Side-chain swaps in a nanobody against a WLM domain-containing protein

The target is a WLM domain-containing protein from a viral metagenome: MWPVALLGAGVALAYASTRGVANITEVKSRTDGKVCKVQNLPDKQQACERLAEVRQNLDKLMQKYRDDTASAADPRVKVLLDRYNPDNMCENDINADSTSYSENKGDKIVVCLRDKAPPYKLVDTNTIMFVVLHEMAHLMTTTIGHTPEFWTNFKRILQDAVSVGVYTPVNYDRSPTSYCGMTILSTPI

The starting nanobody, numbered sequentially rather than by an antibody scheme, is: QWQLVESGGGLVQAGGSLRLSCTASGFTLSDYPTGWYRQTAGNEREWVAFIFPSGRTVYADSVKGRFTISRDNAKNTVYLQMNSLKPEDTAVYYCATYDLEEMRIISWGQGTPVTVSS

Modelled complex:
Amino acid sequence: MWPVALLGAGVALAYASTRGVANITEVKSRTDGKVCKVQNLPDKQQACERLAEVRQNLDKLMQKYRDDTASAADPRVKVLLDRYNPDNMCENDINADSTSYSENKGDKIVVCLRDKAPPYKLVDTNTIMFVVLHEMAHLMTTTIGHTPEFWTNFKRILQDAVSVGVYTPVNYDRSPTSYCGMTILSTPI
Amino acid sequence: QWQLVESGGGLVQAGGSLRLSCTASGFTLSDYPTGWYRQTAGNEREWVAFIFPSGRTVYADSVKGRFTISRDNAKNTVYLQMNSLKPEDTAVYYCATYDLEEMRIISWGQGTPVTVSS
């Protein structure tokens, strides 16, 4: 699991949770008609549309893999296609998780959609795509952690996302980007 | 074991200057992106500046033109020169070392408080 170190102050996080910011609610996307599980905040409809946009982008990437004969035959892509389930994608609980991750076997993809501090502004789609593609690379990878195998897969999936038009490369080592209490300083591409 | 020790924090009037130092032991500082974060009450730590192994530097927009990060490899030390300080620069400043392969901070200092009074 990617997020290891972002434990907020226990009392402050517990207090915020009891004030209603921890509840996940279901919202229907106007973009794709599907349900989003997002934090119950005043901008929950906008958060749902952001999550729906991410789902649509990932679906385009997965369709590219299904349509390309070489990719469809690749065992690592087959594992990704088998495990990918956009219907189980949801926003993280502000108290439980600090960043995006997938649960065991890819059954659930938990995504951080907004800043951890007021006014809890929604993260731009391209930054979310970088982080979600990082999680997809773990699903393709047999070794645990950030091994050479992982970096090869992460580089590949980012390049493929660029070619499909669902991700725009960012030079993070020249434009460091905050994401949910962490800093993105590098990219394999 | 890896350690980062900060010094140089304190109280300063607005418009003043302060220089923070962070000395590493147990590893070579110049092998990693190293930089400064700051934290105000009720907020998460935010990055301020980084210096990369190559010597290249980056700054948060809020401090550009006022703060300068530098490194002395012989002393295994990174510095943050803070000029034209504003009350909103009041925070606890943390030295941190980033691992590019793990994409996370792997070592933190204990923090040095900086207070900028009007």

Every structure and every effect on binding described here is computed, not measured.

1. E102H, in the nanobody's CDR3, is predicted to diminish binding. The glutamate both lies against target H146 and hydrogen-bonds to it, whereas the histidine only lies against it. Losing that bond probably outweighs a new contact between binder Y98 and target T183. The starting design remains the parent sequence.

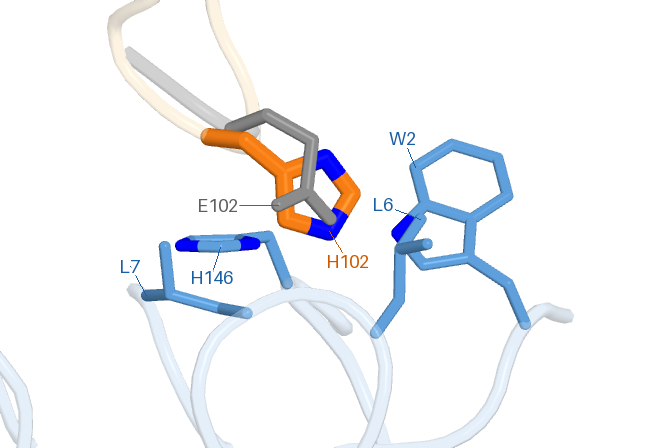
E102H near target H146, with the old binder overlaid on the new pose, the old side chain in gray, the new one in orange and target residues in blue. Throughout, dashed lines are the polar contacts of just the one model drawn; only those that persist from model to model count as bonds in the text.

2. F50V/E102Y is predicted to be strongly deleterious. In the parent sequence, F50 in CDR2 rests on target L185 and E102 bonds to target H146. One swap shrinks a hydrophobic side chain and the other replaces an acid with a bulky ring, but the design cannot be placed reliably on the target, so the cause is uncertain.

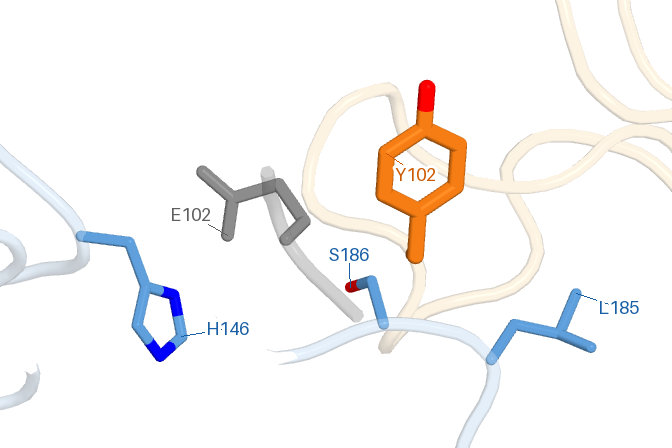
E102Y overlaid on the earlier design's pose, near target H146, L185 and S186.

3. Y98W/M103L, both in CDR3, is predicted to boost binding. Tryptophan keeps the tyrosine's hydrogen bond to the target backbone at T183, loses the one at L185, and spreads across I184, L185 and S186. Leucine stays against target H134 but trades F130 and W151 for V131 and M182. The nanobody also shifts, so that its D99 replaces E102 in bonding to target H146. The gain may reflect better nonpolar packing, though neither swap is tested alone here. This design becomes the parent sequence.

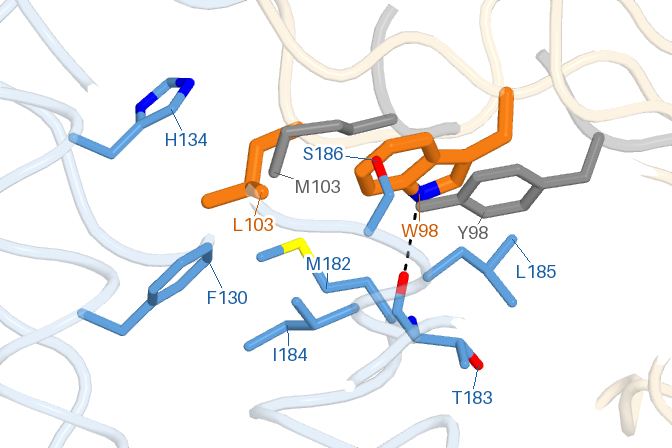
Y98W/M103L with target F130, H134 and residues M182 to S186.

4. With W98L/L100E, predicted affinity is higher again. L98 gives up the hydrogen bond to target T183 and sits against the nonpolar M182 and L185. At binder position 100, leucine touches target F154, T187 and P188 and bonds through its backbone to H134; glutamate instead lies on W151 and hydrogen-bonds to S186. The pose moves again, bringing binder P33 onto target L185 and binder E101 onto target H146 and W151. The benefit may come from this whole rearrangement, and both swaps are carried forward.

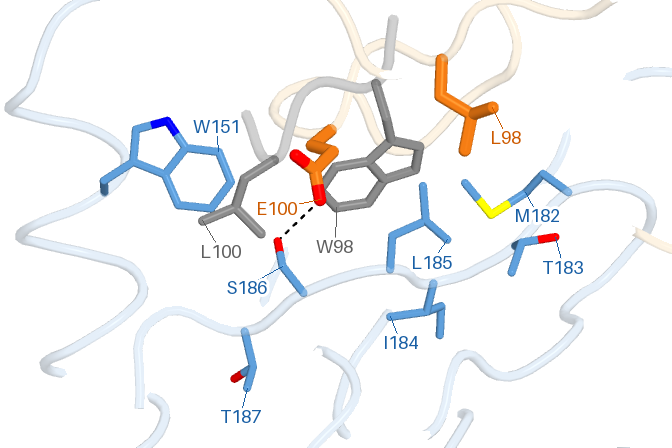
W98L/L100E with target W151, M182, L185 and S186.

5. F50H/R56H, both in CDR2, is predicted to diminish binding sharply, and no dependable model of the complex emerges. Histidine is more polar than the phenylalanine that covers target L185. Being shorter than arginine and mostly uncharged, it is also unlikely to preserve the salt bridge from R56 to target D173. Either change could be responsible.

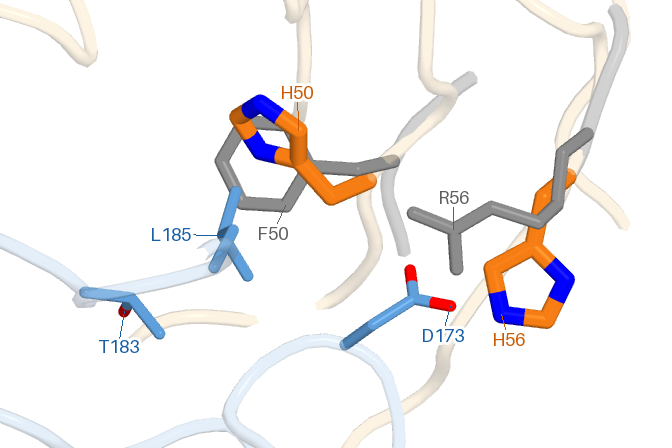
F50H/R56H with target D173, T183 and L185.

6. Predicted affinity is lower for F52I/E101P. Binder F52 touches target L185, but isoleucine finds no lasting partner. Proline at 101 stays against target H146 and W151 while losing F150, and a backbone hydrogen bond moves from target H138 to H146. Binder E100 also leaves target W151. Thinner packing in both loops is a plausible cause.

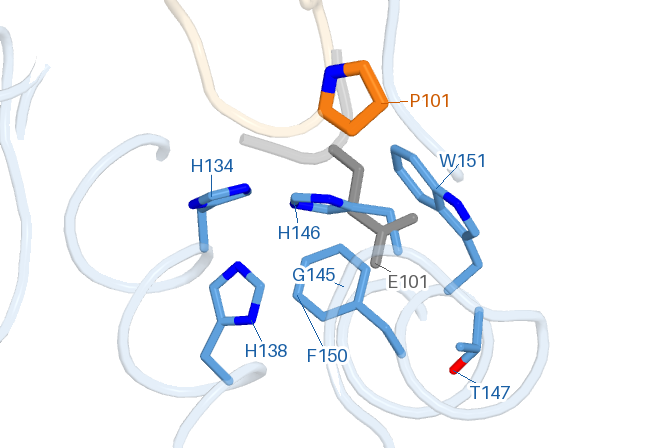
E101P with target H134, H138, H146, F150 and W151.

7. F52W/L103Y is predicted to be highly deleterious. The parent's L103 nestles among target V131, H134 and M182, with its backbone bonded to T99, while its F52 meets target L185. Larger rings may crowd these sites, although the modelled placement is too uncertain to show this.

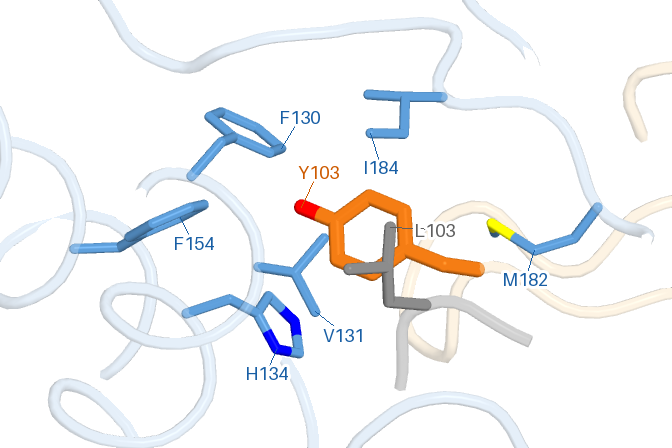
L103Y with target F130, V131, H134 and M182.

8. F50L/L103R gives a much lower predicted affinity, also without a trustworthy pose. The design removes an aromatic ring from target L185 and puts a charge where leucine meets target V131 and M182. Burying arginine among such nonpolar neighbors is likely to be costly, but its effect cannot be separated from that of F50L.

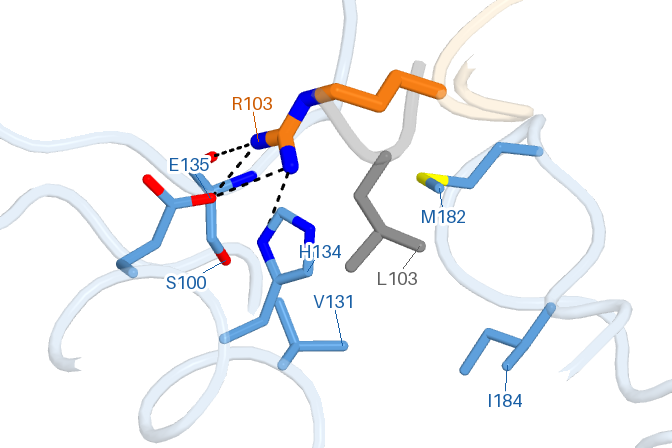
L103R with target V131, H134, E135 and M182.

9. L103F alone is predicted to diminish binding greatly. Phenylalanine contacts target F130 and I184 in place of V131, H134 and M182, and the backbone bond to T99 disappears. As the nanobody shifts, its D99 loses the hydrogen bond to target H146, and its E101 loses the one to target H134. The rigid ring apparently does not fit the leucine's site and displaces the surrounding loop.

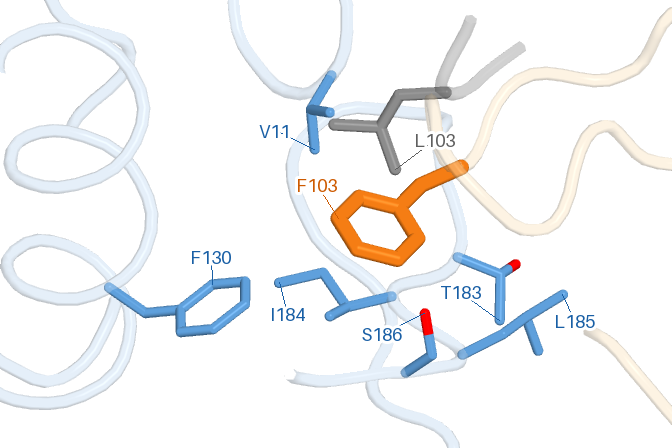
L103F near target F130 and I184, with the old binder overlaid on the new pose.

10. For L103A/I105F, predicted affinity is far lower. Both original side chains touch target M182. Alanine removes most of the nonpolar surface at 103, while phenylalanine adds bulk at 105. Either could spoil the fit, but there is no reliable structure in which to check.

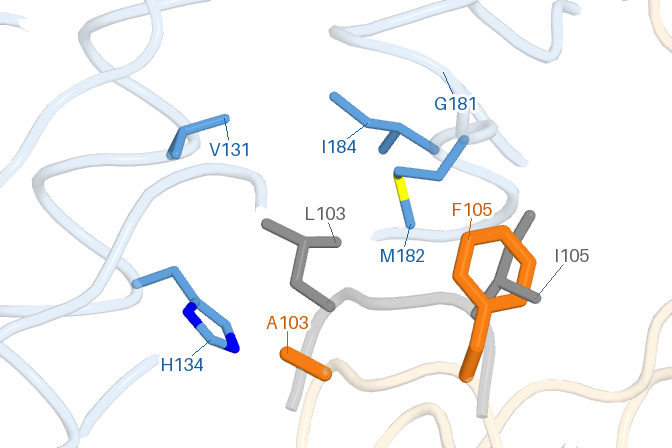
L103A/I105F overlaid on the earlier design's pose, near target V131, H134 and M182.

11. L103M is predicted to be neutral. Methionine keeps the leucine's contacts with target V131, H134 and M182 and adds F130 and I184, though the backbone bond to T99 is absent. A flexible nonpolar chain seems to adapt where the phenylalanine ring cannot. The parent sequence retains leucine.

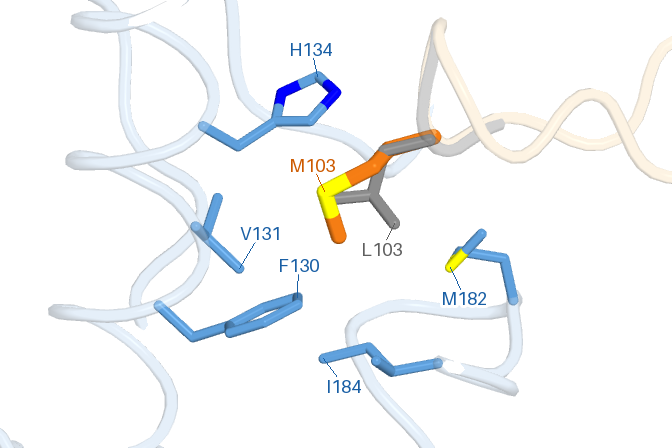
L103M with target F130, V131, H134, M182 and I184.

12. F50S/L98G is predicted to be severely deleterious. Binder F50 and L98 both cover target L185, and L98 also reaches target M182. Serine and glycine offer little to replace that hydrophobic surface, and glycine may loosen CDR3. This reasoning rests on the parent's contacts, since the new design has no well-defined pose.

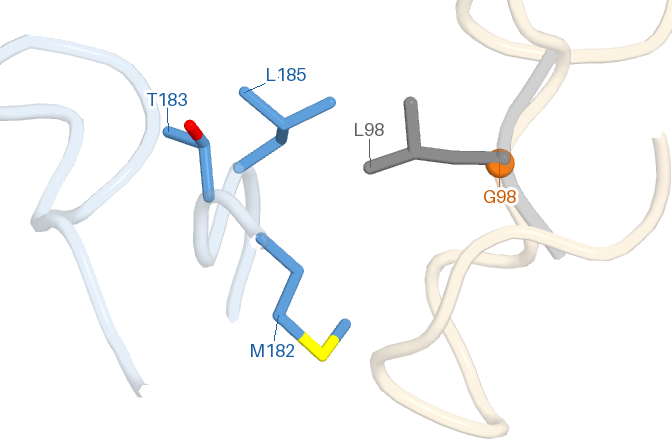
L98G with target M182, T183 and L185.

13. L98V/D99N is predicted to diminish binding. The shorter valine still touches target L185 but no longer reaches M182. Asparagine, although similar in shape to aspartate, does not maintain the hydrogen bond to target H146, which suggests that the histidine prefers a carboxylate. Each swap loses a contact, so both may contribute.

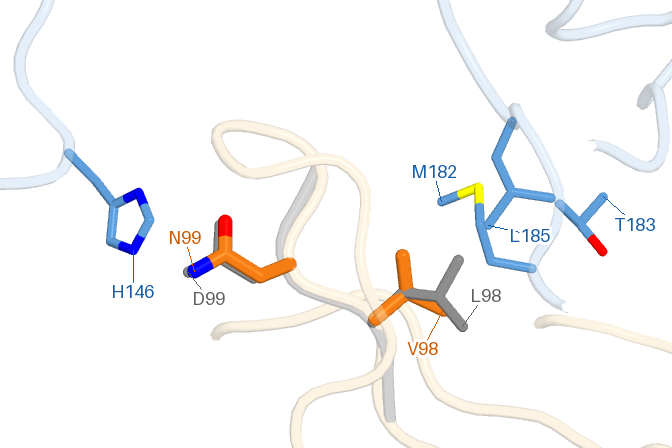
L98V/D99N with target H146, M182, T183 and L185.

14. With F52Y/L98Y, predicted affinity is lower. Both tyrosines stay on target L185 and add hydrogen bonds to the target backbone, Y52 at L185 and Y98 at T183 and L185. However, binder positions 98 and 105 lose target M182, P33 leaves target L185, and L103 loses its bond to target T99. The new polar contacts apparently fail to repay these losses.

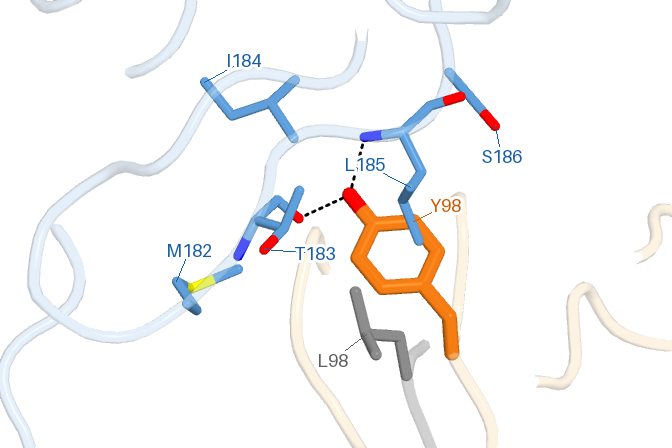
L98Y with target residues M182 to S186.

15. F52R is predicted to be beneficial. Where phenylalanine only touches target L185, arginine lies along target D173, forms a salt bridge with it, and hydrogen-bonds to the backbone of both D173 and L185. Binder R56 gives up its own bond to the D173 backbone but keeps its salt bridge. This single swap accounts for the gain, probably because a long, positive side chain suits an acid with backbone carbonyls nearby. R52 joins the parent sequence.

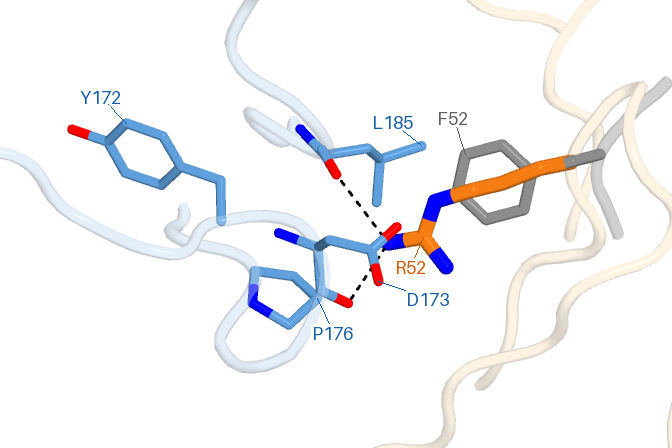
F52R with target Y172, D173, P176 and L185.

16. D99L/E101L is predicted to diminish binding steeply. L99 cannot make the aspartate's hydrogen bond and has no persistent contact with the target. L101 remains on target H146 and W151 but loses F150, and its backbone bonds to H146 rather than to H134 and H138. Binder E100 also slips off target W151. This histidine-rich patch seems poorly served by exchanging two acids for hydrocarbons.

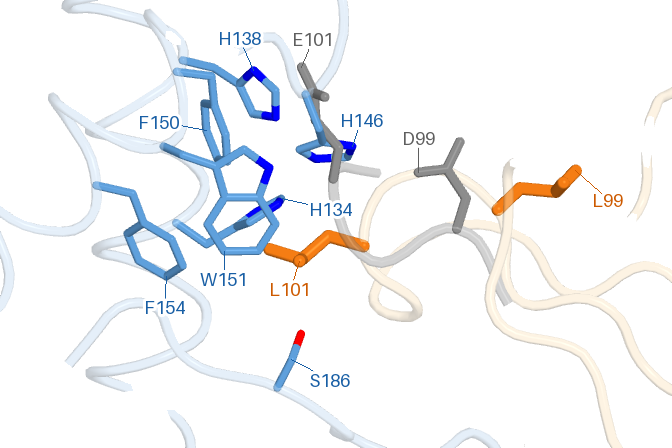
D99L/E101L with target H134, H138, H146, F150 and W151.

17. Predicted affinity is much lower for P33Y/L103V. Tyrosine is far larger than the CDR1 proline that touches target L185, and valine may be too short to span target V131, H134 and M182. The complex is not modelled with enough certainty to distinguish these explanations.

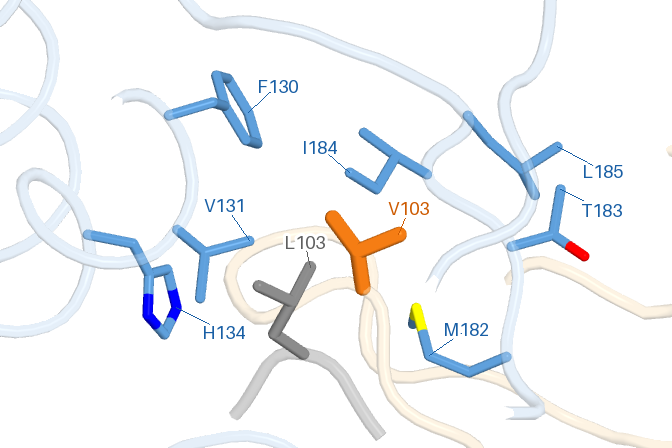
L103V overlaid on the earlier design's pose, near target V131, H134 and M182.

18. V58W/E101V is predicted to be deleterious. In CDR2, tryptophan extends the valine's contact with target P176 to D173 and L185. It bonds to the D173 backbone, as binder R56 now does, while R52 loses its own backbone bond and packing there. V101 keeps the glutamate's contacts. Competition around D173 or the loss of charge at 101 may be responsible, but the contacts do not settle the matter.

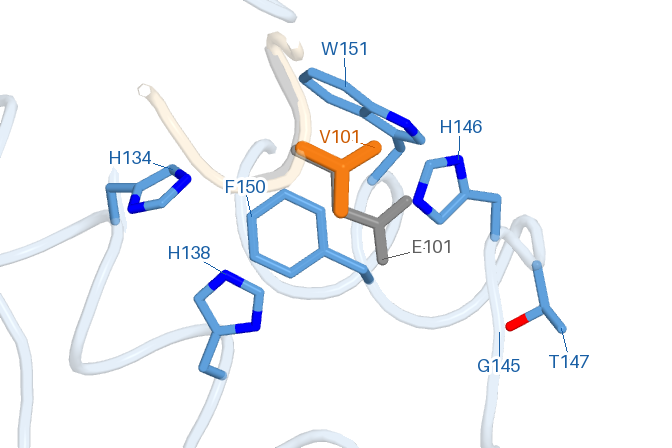
E101V with target H134, H138, H146, F150 and W151.

The best sequence overall is design 15, which carries F52R/Y98L/L100E/M103L relative to the start. Its interface is modelled with confidence, and its predicted affinity is far higher than that of the starting nanobody.

Its sequence is: QWQLVESGGGLVQAGGSLRLSCTASGFTLSDYPTGWYRQTAGNEREWVAFIRPSGRTVYADSVKGRFTISRDNAKNTVYLQMNSLKPEDTAVYYCATLDEEELRIISWGQGTPVTVSS

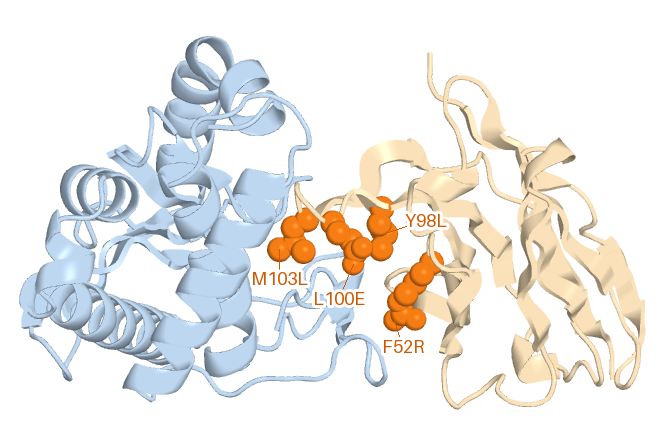
The whole final complex, with the target in pale blue, the binder in pale orange and the side chains that differ from the start as orange spheres.

The predictions favor a binder that covers the target's M182 to L185 stretch with nonpolar side chains, here P33, F50, L98 and I105, while framework Y37 and W47 hold target T183. At binder position 103 they favor leucine or methionine, which fit against target V131, H134 and M182. Phenylalanine there is predicted to be strongly deleterious, as are the paired swaps that introduce tyrosine, arginine, alanine or valine.

Around this hydrophobic center, the predictions favor arginine at binder positions 52 and 56, facing target D173. They also favor acids at 99 to 101, with D99 bonding to target H146, E100 meeting W151 and S186, and E101 lying on H146, F150 and W151 while its backbone bonds to H134 and H138. Every design that replaces F50, D99 or E101 has lower predicted affinity, although each includes a second swap. The predictions therefore argue against stripping out those residues, and against adding bulky rings whose new contacts come at the expense of existing ones.